User: The target is an HTH crp-type domain-containing protein.

Target sequence: MTMIQELLLVNITKNCFSTYSSRLIFTLISKSDFCTRNELADWTGFSSITISRYVQEFGKASLIENAPGIVYLSDFGKKVFESLGDLFQKEIEIANNINYDL

Starting minibinder: MTLEEVRKQISDHLHRLHRHRGNSAKLKRLLREHGRFARRVRRQARRRGFPNPALERRLLRHAGLVTDAIKQAIAEAEAAEAQ

The predicted pose of the binder on its target:
């Protein structure tokens, strides 16, 4: 990992993953492969406004792609999730216990 | 097909949509491939169904959303190419 990549990951962590809610939503997008904002709201219990705010922030950071009605990780977002794996360990455990088939 | 195979195919088509953004020719090929896939899944759902009805409904809805997303990406790519 280069110095530039390390500085980018530090900046992304500060800007996008500073809260439990942000880390959980990003983890659920990764673990579900693809989802809707309504599914994120159903799985987390967070408001639609909270979901939309984080999805928009992830989009601005190029971490996700936002097709009409469907959210999934970009190639960059996948690399970030893998590179920061330890950051998301608690959220991964939570995500493993969610029934994605609601 | 199994529901897991359906999920993986949807995921593959979404990532190809991302990779081919701006390239209308590749996106049109993807739309045709996705269309054949989606018709196959819908046919199976009608004839036999899948073991998990909730997951079936979710994946059918997502397959439809991917169709719309590819069509939008084609329109965007064609507009950019016309400039």
């Amino acid at each position: 990992m280069t110095m530039i990549q390390e500085l980018l990951l530090v900046n992304i962590t500060k800007n996008c993953f500073s809260t439990y809610s942000s880390r959980l939503i990003f983890t659920l997008i990764s673990k579900s492969d693809f989802c809707t904002r309504n599914e994120l709201a159903d799985w987390t219990g967070f408001s639609s406004i909270t979901i939309s705010r984080y999805v928009q922030e992830f989009g601005k950071a190029s971490l996700i792609e936002n097709a009409p009605g469907i959210v999934y990780l970009s190639d960059f977002g996948k690399k970030v999730f893998e590179s920061l794996g330890d950051l998301f360990q608690k959220e991964i455990e939570i995500a493993n216990n969610i029934n994605y088939d609601l | 097909m199994t529901l897991e195979e359906v999920r993986k195919q949807i995921s593959d088509h979404l990532h190809r949509l991302h990779r081919h953004r701006g390239n209308s020719a590749k996106l049109k090929r993807l739309l045709r491939e996705h269309g054949r896939f989606a018709r196959r899944v819908r046919r199976q759902a009608r004839r036999r169904g899948f073991p998990n009805p909730a997951l079936e409904r979710r994946l059918l809805r997502h397959a439809g959303l991917v169709t719309d997303a590819i069509k939008q990406a084609i329109a965007e790519a064609e507009a950019a190419e016309a400039q």

Model: Every structure and binding outcome here comes from prediction, and none from measurement.

User: In the binder's third helix, Leu55 rests against target Asp101, and Gln72 against target Pro68. Does L55F/Q72A push predicted affinity up or down?

Model: Neither, it seems, so the starting sequence remains the working design. Phe55 still meets Asp101, while Ala72 only grazes Pro68. The Gln72 contact may matter little, although the replacements could offset each other.

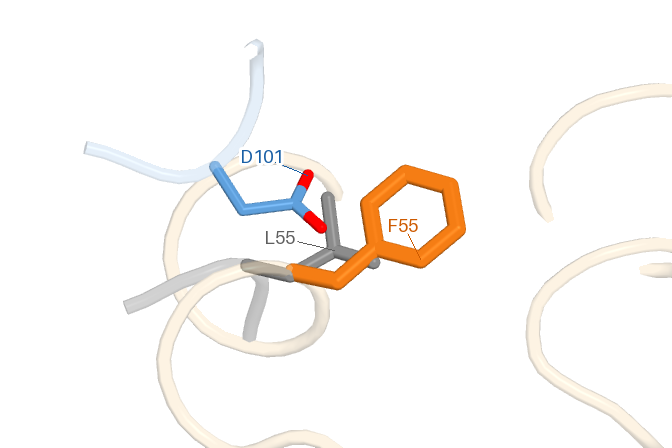
L55F beside target Asp101, with the old side chain gray, the new one orange and the target blue. Here and below, any dashes link polar atoms that lie close in one sampled model; a bond that most other predictions lack is treated as absent in the text.

User: Binder Ile10, in the first helix, touches target Phe34. Binder Arg58, in the third, hydrogen-bonds to the Phe34 backbone, forms a salt bridge with target Glu39 and leans on target Trp43. How would binding shift with I10T/R58L?

Model: It is predicted to weaken greatly, with no reliable bound arrangement. Leucine cannot make arginine's polar interactions, and threonine offers Phe34 less nonpolar surface. Either could be responsible.

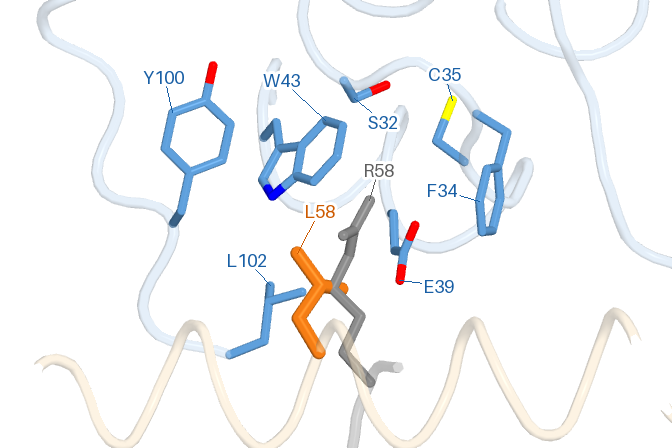
R58L with target residues including Phe34, Glu39 and Trp43.

User: Binder Ala69, in the third helix, sits against target Ala67. Can A69L be regarded as beneficial?

Model: No, it is predicted to be highly detrimental. The binder finds no convincing placement, perhaps because leucine is too bulky for this close approach.

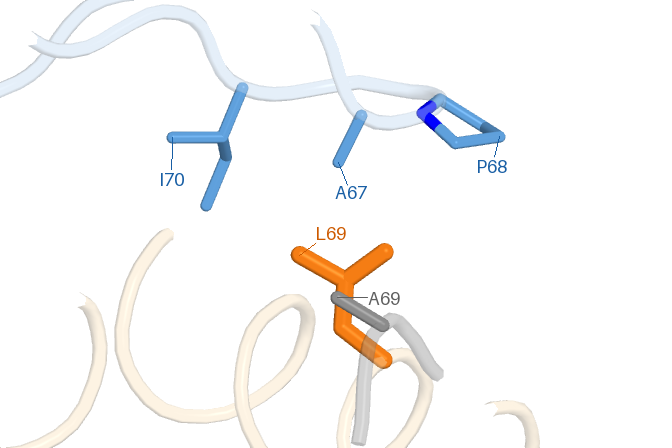
A69L near target Ala67, Pro68 and Ile70.

User: Binder His62, also in the third helix, contacts target Phe34, Cys35 and Ile70 and hydrogen-bonds to Glu39. If the working design acquires H62M, which way does binding move?

Model: Sharply upward in the predictions, making this the working design. Met62 lies against target Phe34, Cys35 and Thr36, giving up the hydrogen bond and the Ile70 contact. A nonpolar side chain probably suits this largely hydrophobic patch better than histidine.

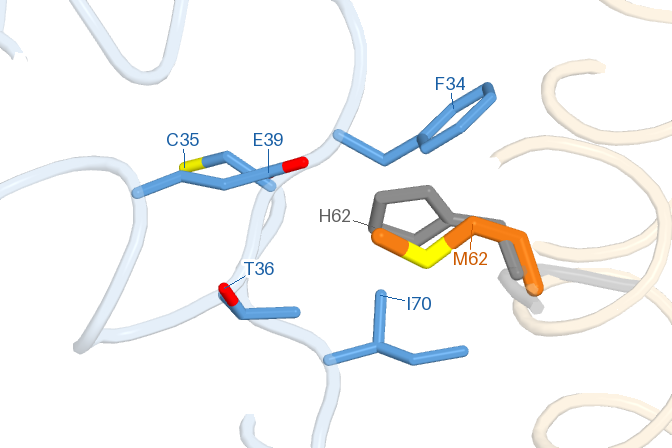
H62M among target Phe34, Cys35, Thr36, Glu39 and Ile70.

User: Binder Leu14, in the first helix, nestles among target Phe34, Ile70 and Tyr72, with a backbone hydrogen bond to Tyr72. Is L14H likely to make the binder stickier?

Model: No, it is expected to be far less sticky, and no dependable complex emerges. Burying a polar ring among those hydrophobic side chains is probably costly.

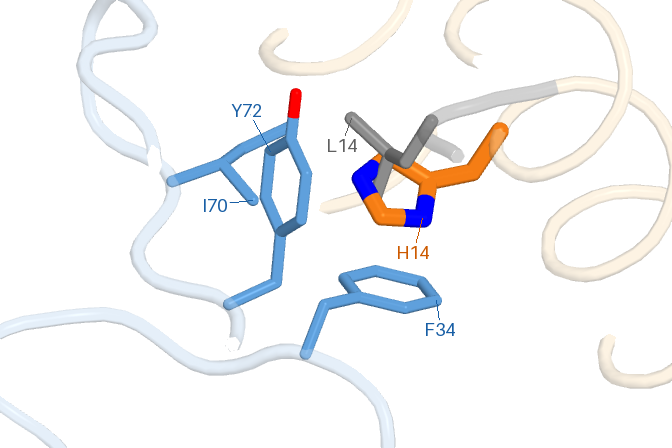
L14H among target Phe34, Ile70 and Tyr72.

User: Binder Leu65, in the third helix, touches target Ile70. Does L65I raise or lower modelled affinity?

Model: Apparently neither, so Leu65 stays. Ile65 keeps the Ile70 contact and adds target Gly69, but a hydrophobic residue of equal size seems to do much the same job.

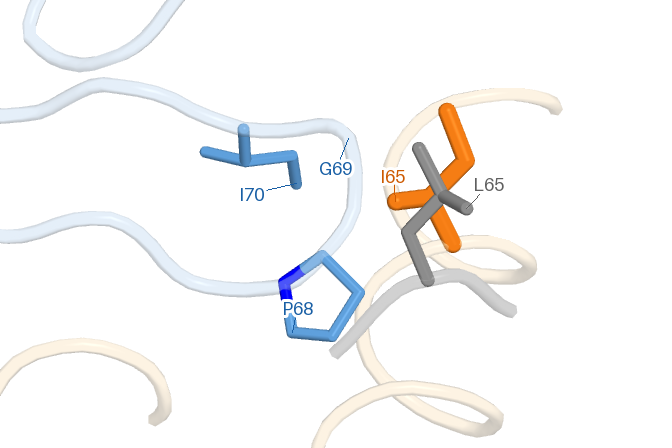
L65I beside target Pro68, Gly69 and Ile70.

User: Binder Ser11, in the first helix, lies against target Phe34, while binder Arg58 still bonds to that residue's backbone and to target Glu39. How would binding respond to S11R/R58W?

Model: The prediction is a large loss, with no trustworthy binding position. Arginine may crowd Phe34, and tryptophan cannot keep the salt bridge, but their effects cannot be separated here.

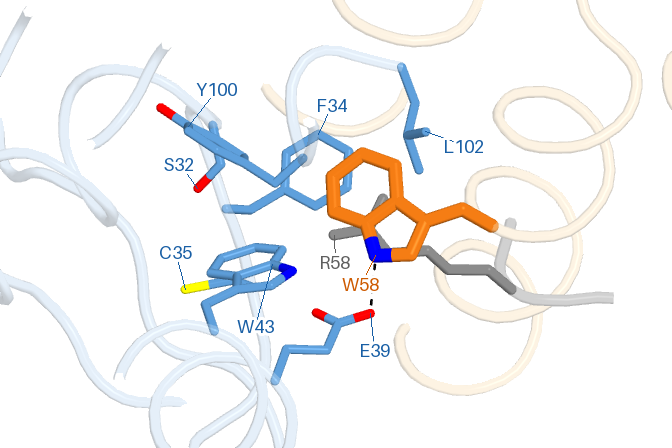
R58W with target residues including Phe34, Glu39 and Trp43.

User: Binder Leu55 touches target Asp101. Does L55K count as beneficial for engaging the target?

Model: Yes, predicted binding improves, and Lys55 joins Met62 in the working design. It still touches Asp101, and binder Ala54 regains its contact there. A positive charge plausibly suits the acidic neighbor, although no salt bridge appears.

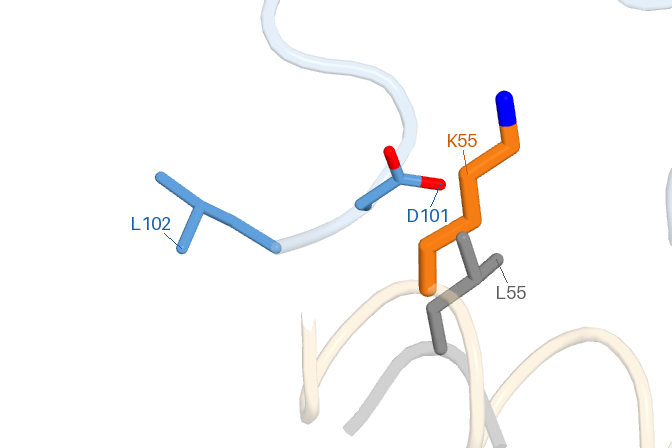
L55K near target Asp101 and Leu102.

User: Suppose binder Leu65, resting on target Ile70, undergoes L65V. Where does binding go?

Model: Downward, by prediction, so leucine is kept. Val65 touches target Gly69 and Ile70, just as isoleucine does, so the contacts alone do not explain the drop. The smaller side chain may bury less surface.

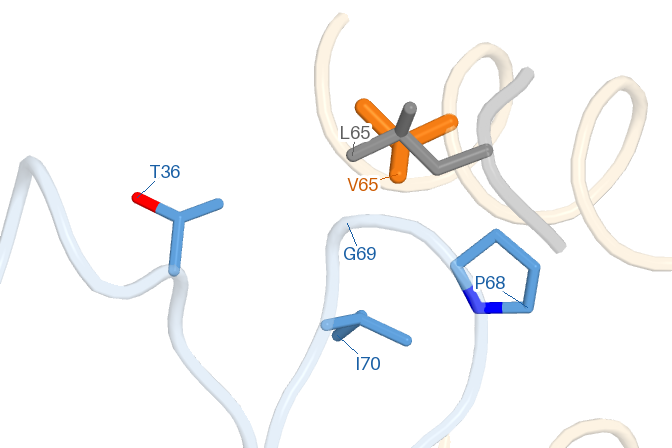
L65V near target Thr36, Pro68, Gly69 and Ile70.

User: Binder Val66, in the third helix, only brushes target Ile70. Would V66M make the binder stickier?

Model: No, the modelled binding is much weaker. Met66 still hardly reaches Ile70, while binder His15 in the first helix loses its packing against target Tyr72 and Lys78. The longer side chain may disturb how the helices sit together.

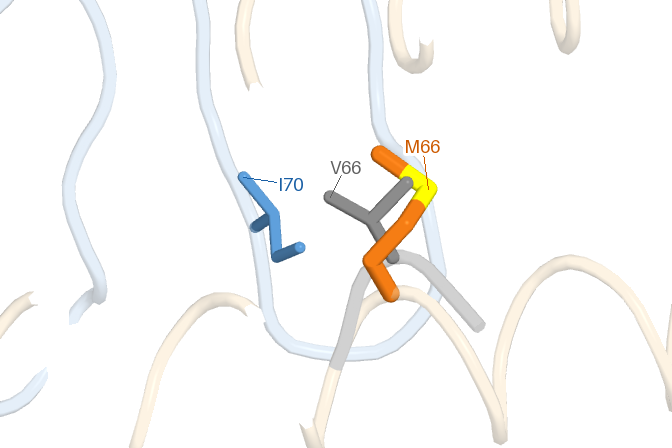
V66M beside target Ile70.

User: Binder Lys28, in the second helix, has no lasting contact with the target. Does K28R move predicted affinity up or down?

Model: Neither direction, it seems, and it is not carried forward. Arg28 also stays clear of the target and preserves the charge, which probably explains the indifference.

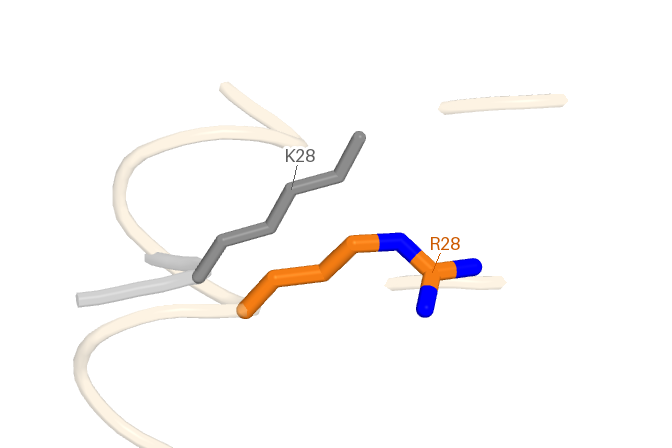
K28R, with no target residue close enough to be drawn.

User: Binder Lys55 lies against target Asp101. How would binding shift with K55R?

Model: It is expected to stay about level, so Lys55 remains. Arg55 touches target Leu102 instead, suggesting that positive charge matters more here than the exact contact.

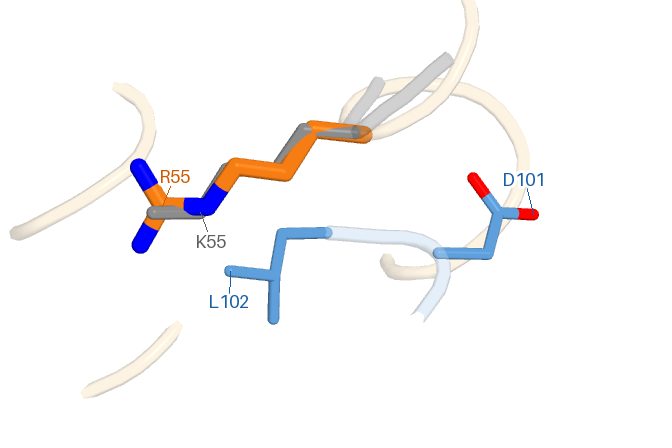
K55R near target Asp101 and Leu102.

User: With binder Lys55 on target Asp101 and binder Leu65 on target Ile70, can K55M/L65F be considered beneficial?

Model: No, this design is predicted to bind less well. Met55 keeps the Asp101 contact, and Phe65 meets target Gly69 and Ile70. Elsewhere, binder His18 gains target Ser74 and Asp75, binder Ala69 gains target Ala67, and binder Ala54 loses Asp101. The lost charge or a shift caused by the bulky ring could outweigh the added contacts.

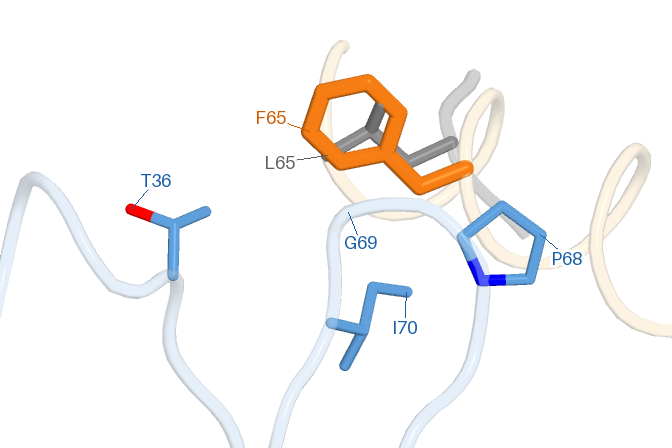
L65F near target Thr36, Pro68, Gly69 and Ile70.

User: Binder Arg21, in a loop, skims target Asn66, and binder Met62 contacts target Phe34, Cys35 and Thr36. If the working design takes on R21K/M62F, which way does binding move?

Model: Upward, according to the predictions, and both replacements enter the working design. Lys21 makes no stable target contact, while Phe62 keeps methionine's partners and adds target Glu39 and Ile70. Fuller coverage by the aromatic ring is a plausible reason, though neither replacement is tested alone.

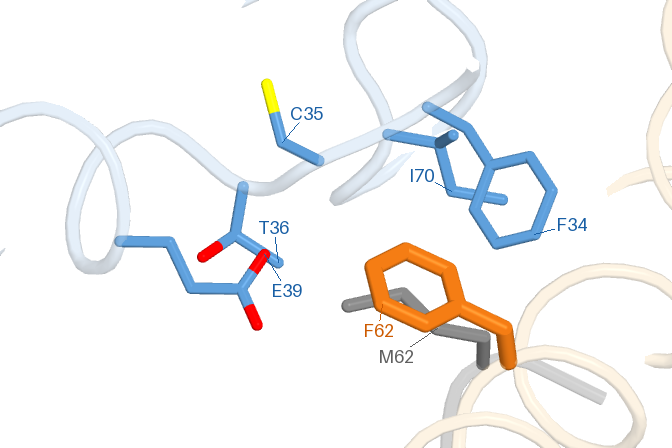
M62F among target Phe34, Cys35, Thr36, Glu39 and Ile70.

User: Binder Ser11 sits against target Phe34. Is S11P likely to give a stickier binder?

Model: No, predicted binding falls steeply. Pro11 still touches Phe34, but binder Leu14 no longer does. Proline lacks the backbone NH used in helical hydrogen bonding and probably distorts the first helix.

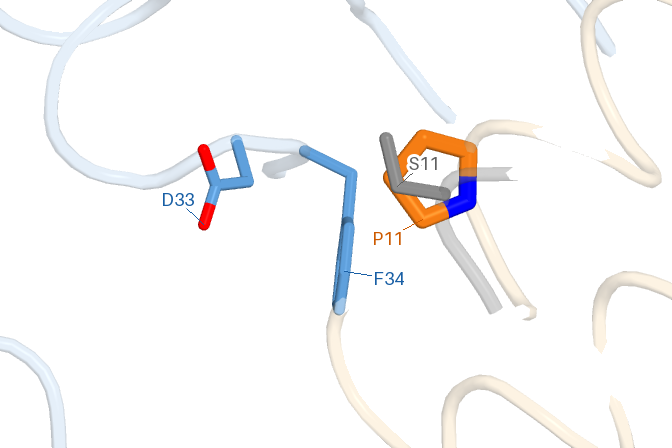
S11P beside target Asp33 and Phe34.

User: Binder Ile10 also leans on target Phe34. Does I10L push computed affinity up or down?

Model: Neither, apparently, so Ile10 stays. Leu10 keeps the contact, presumably supplying a similar hydrophobic surface.

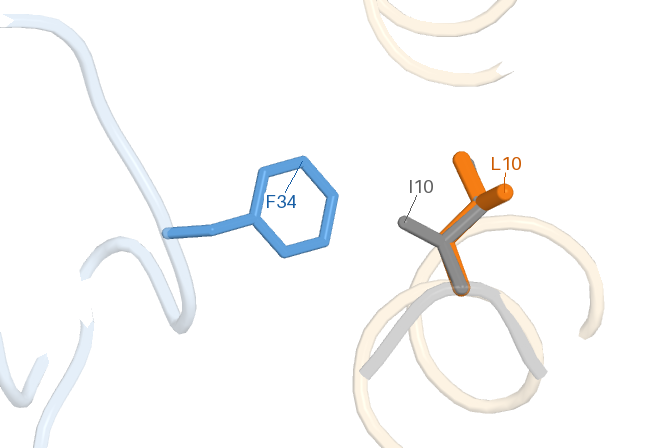
I10L beside target Phe34.

User: Which design comes out best overall?

Model: The one carrying R21K/L55K/H62F, which is predicted to bind far better than the start and has a confidently modelled interface.

Its sequence: MTLEEVRKQISDHLHRLHRHKGNSAKLKRLLREHGRFARRVRRQARRRGFPNPAKERRLLRFAGLVTDAIKQAIAEAEAAEAQ

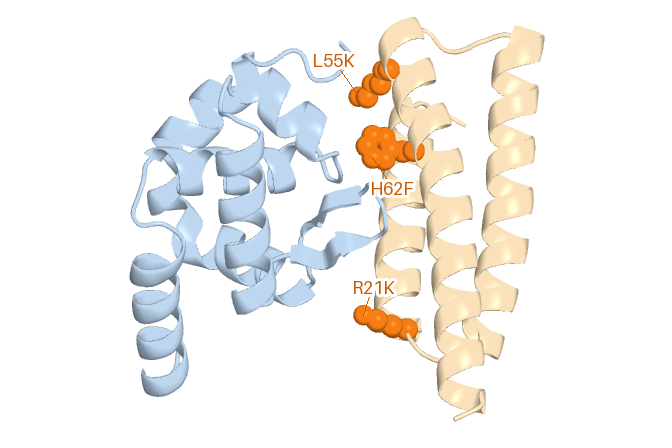
The whole final complex, with the target pale blue, the binder pale orange and the side chains of R21K/L55K/H62F as orange spheres.

User: What does this target want from a binder?

Model: The predictions favor hydrophobic cover over target Phe34 and Ile70, supplied by the binder's first and third helices. That means leucine at binder position 14, leucine or isoleucine at 10 and 65, and a large nonpolar residue at 62, where methionine beats histidine and the best design has phenylalanine.

Around that core, they favor positive side chains near the target's acidic ones: lysine or arginine at binder position 55 near Asp101, with binder Arg58 and Arg61 paired with Glu39. In the best design, binder Arg7 and Arg19 also pair with target Asp33 and Asp75, and binder His15 and His18 hydrogen-bond to target Lys78 and Glu65, though those positions are never varied.

On the binder, the predictions argue against histidine at 14, proline at 11, valine at 65 and extra bulk at 66 or 69. Keeping Arg58 also looks prudent, since both designs lacking it fare far worse, although each carries another replacement.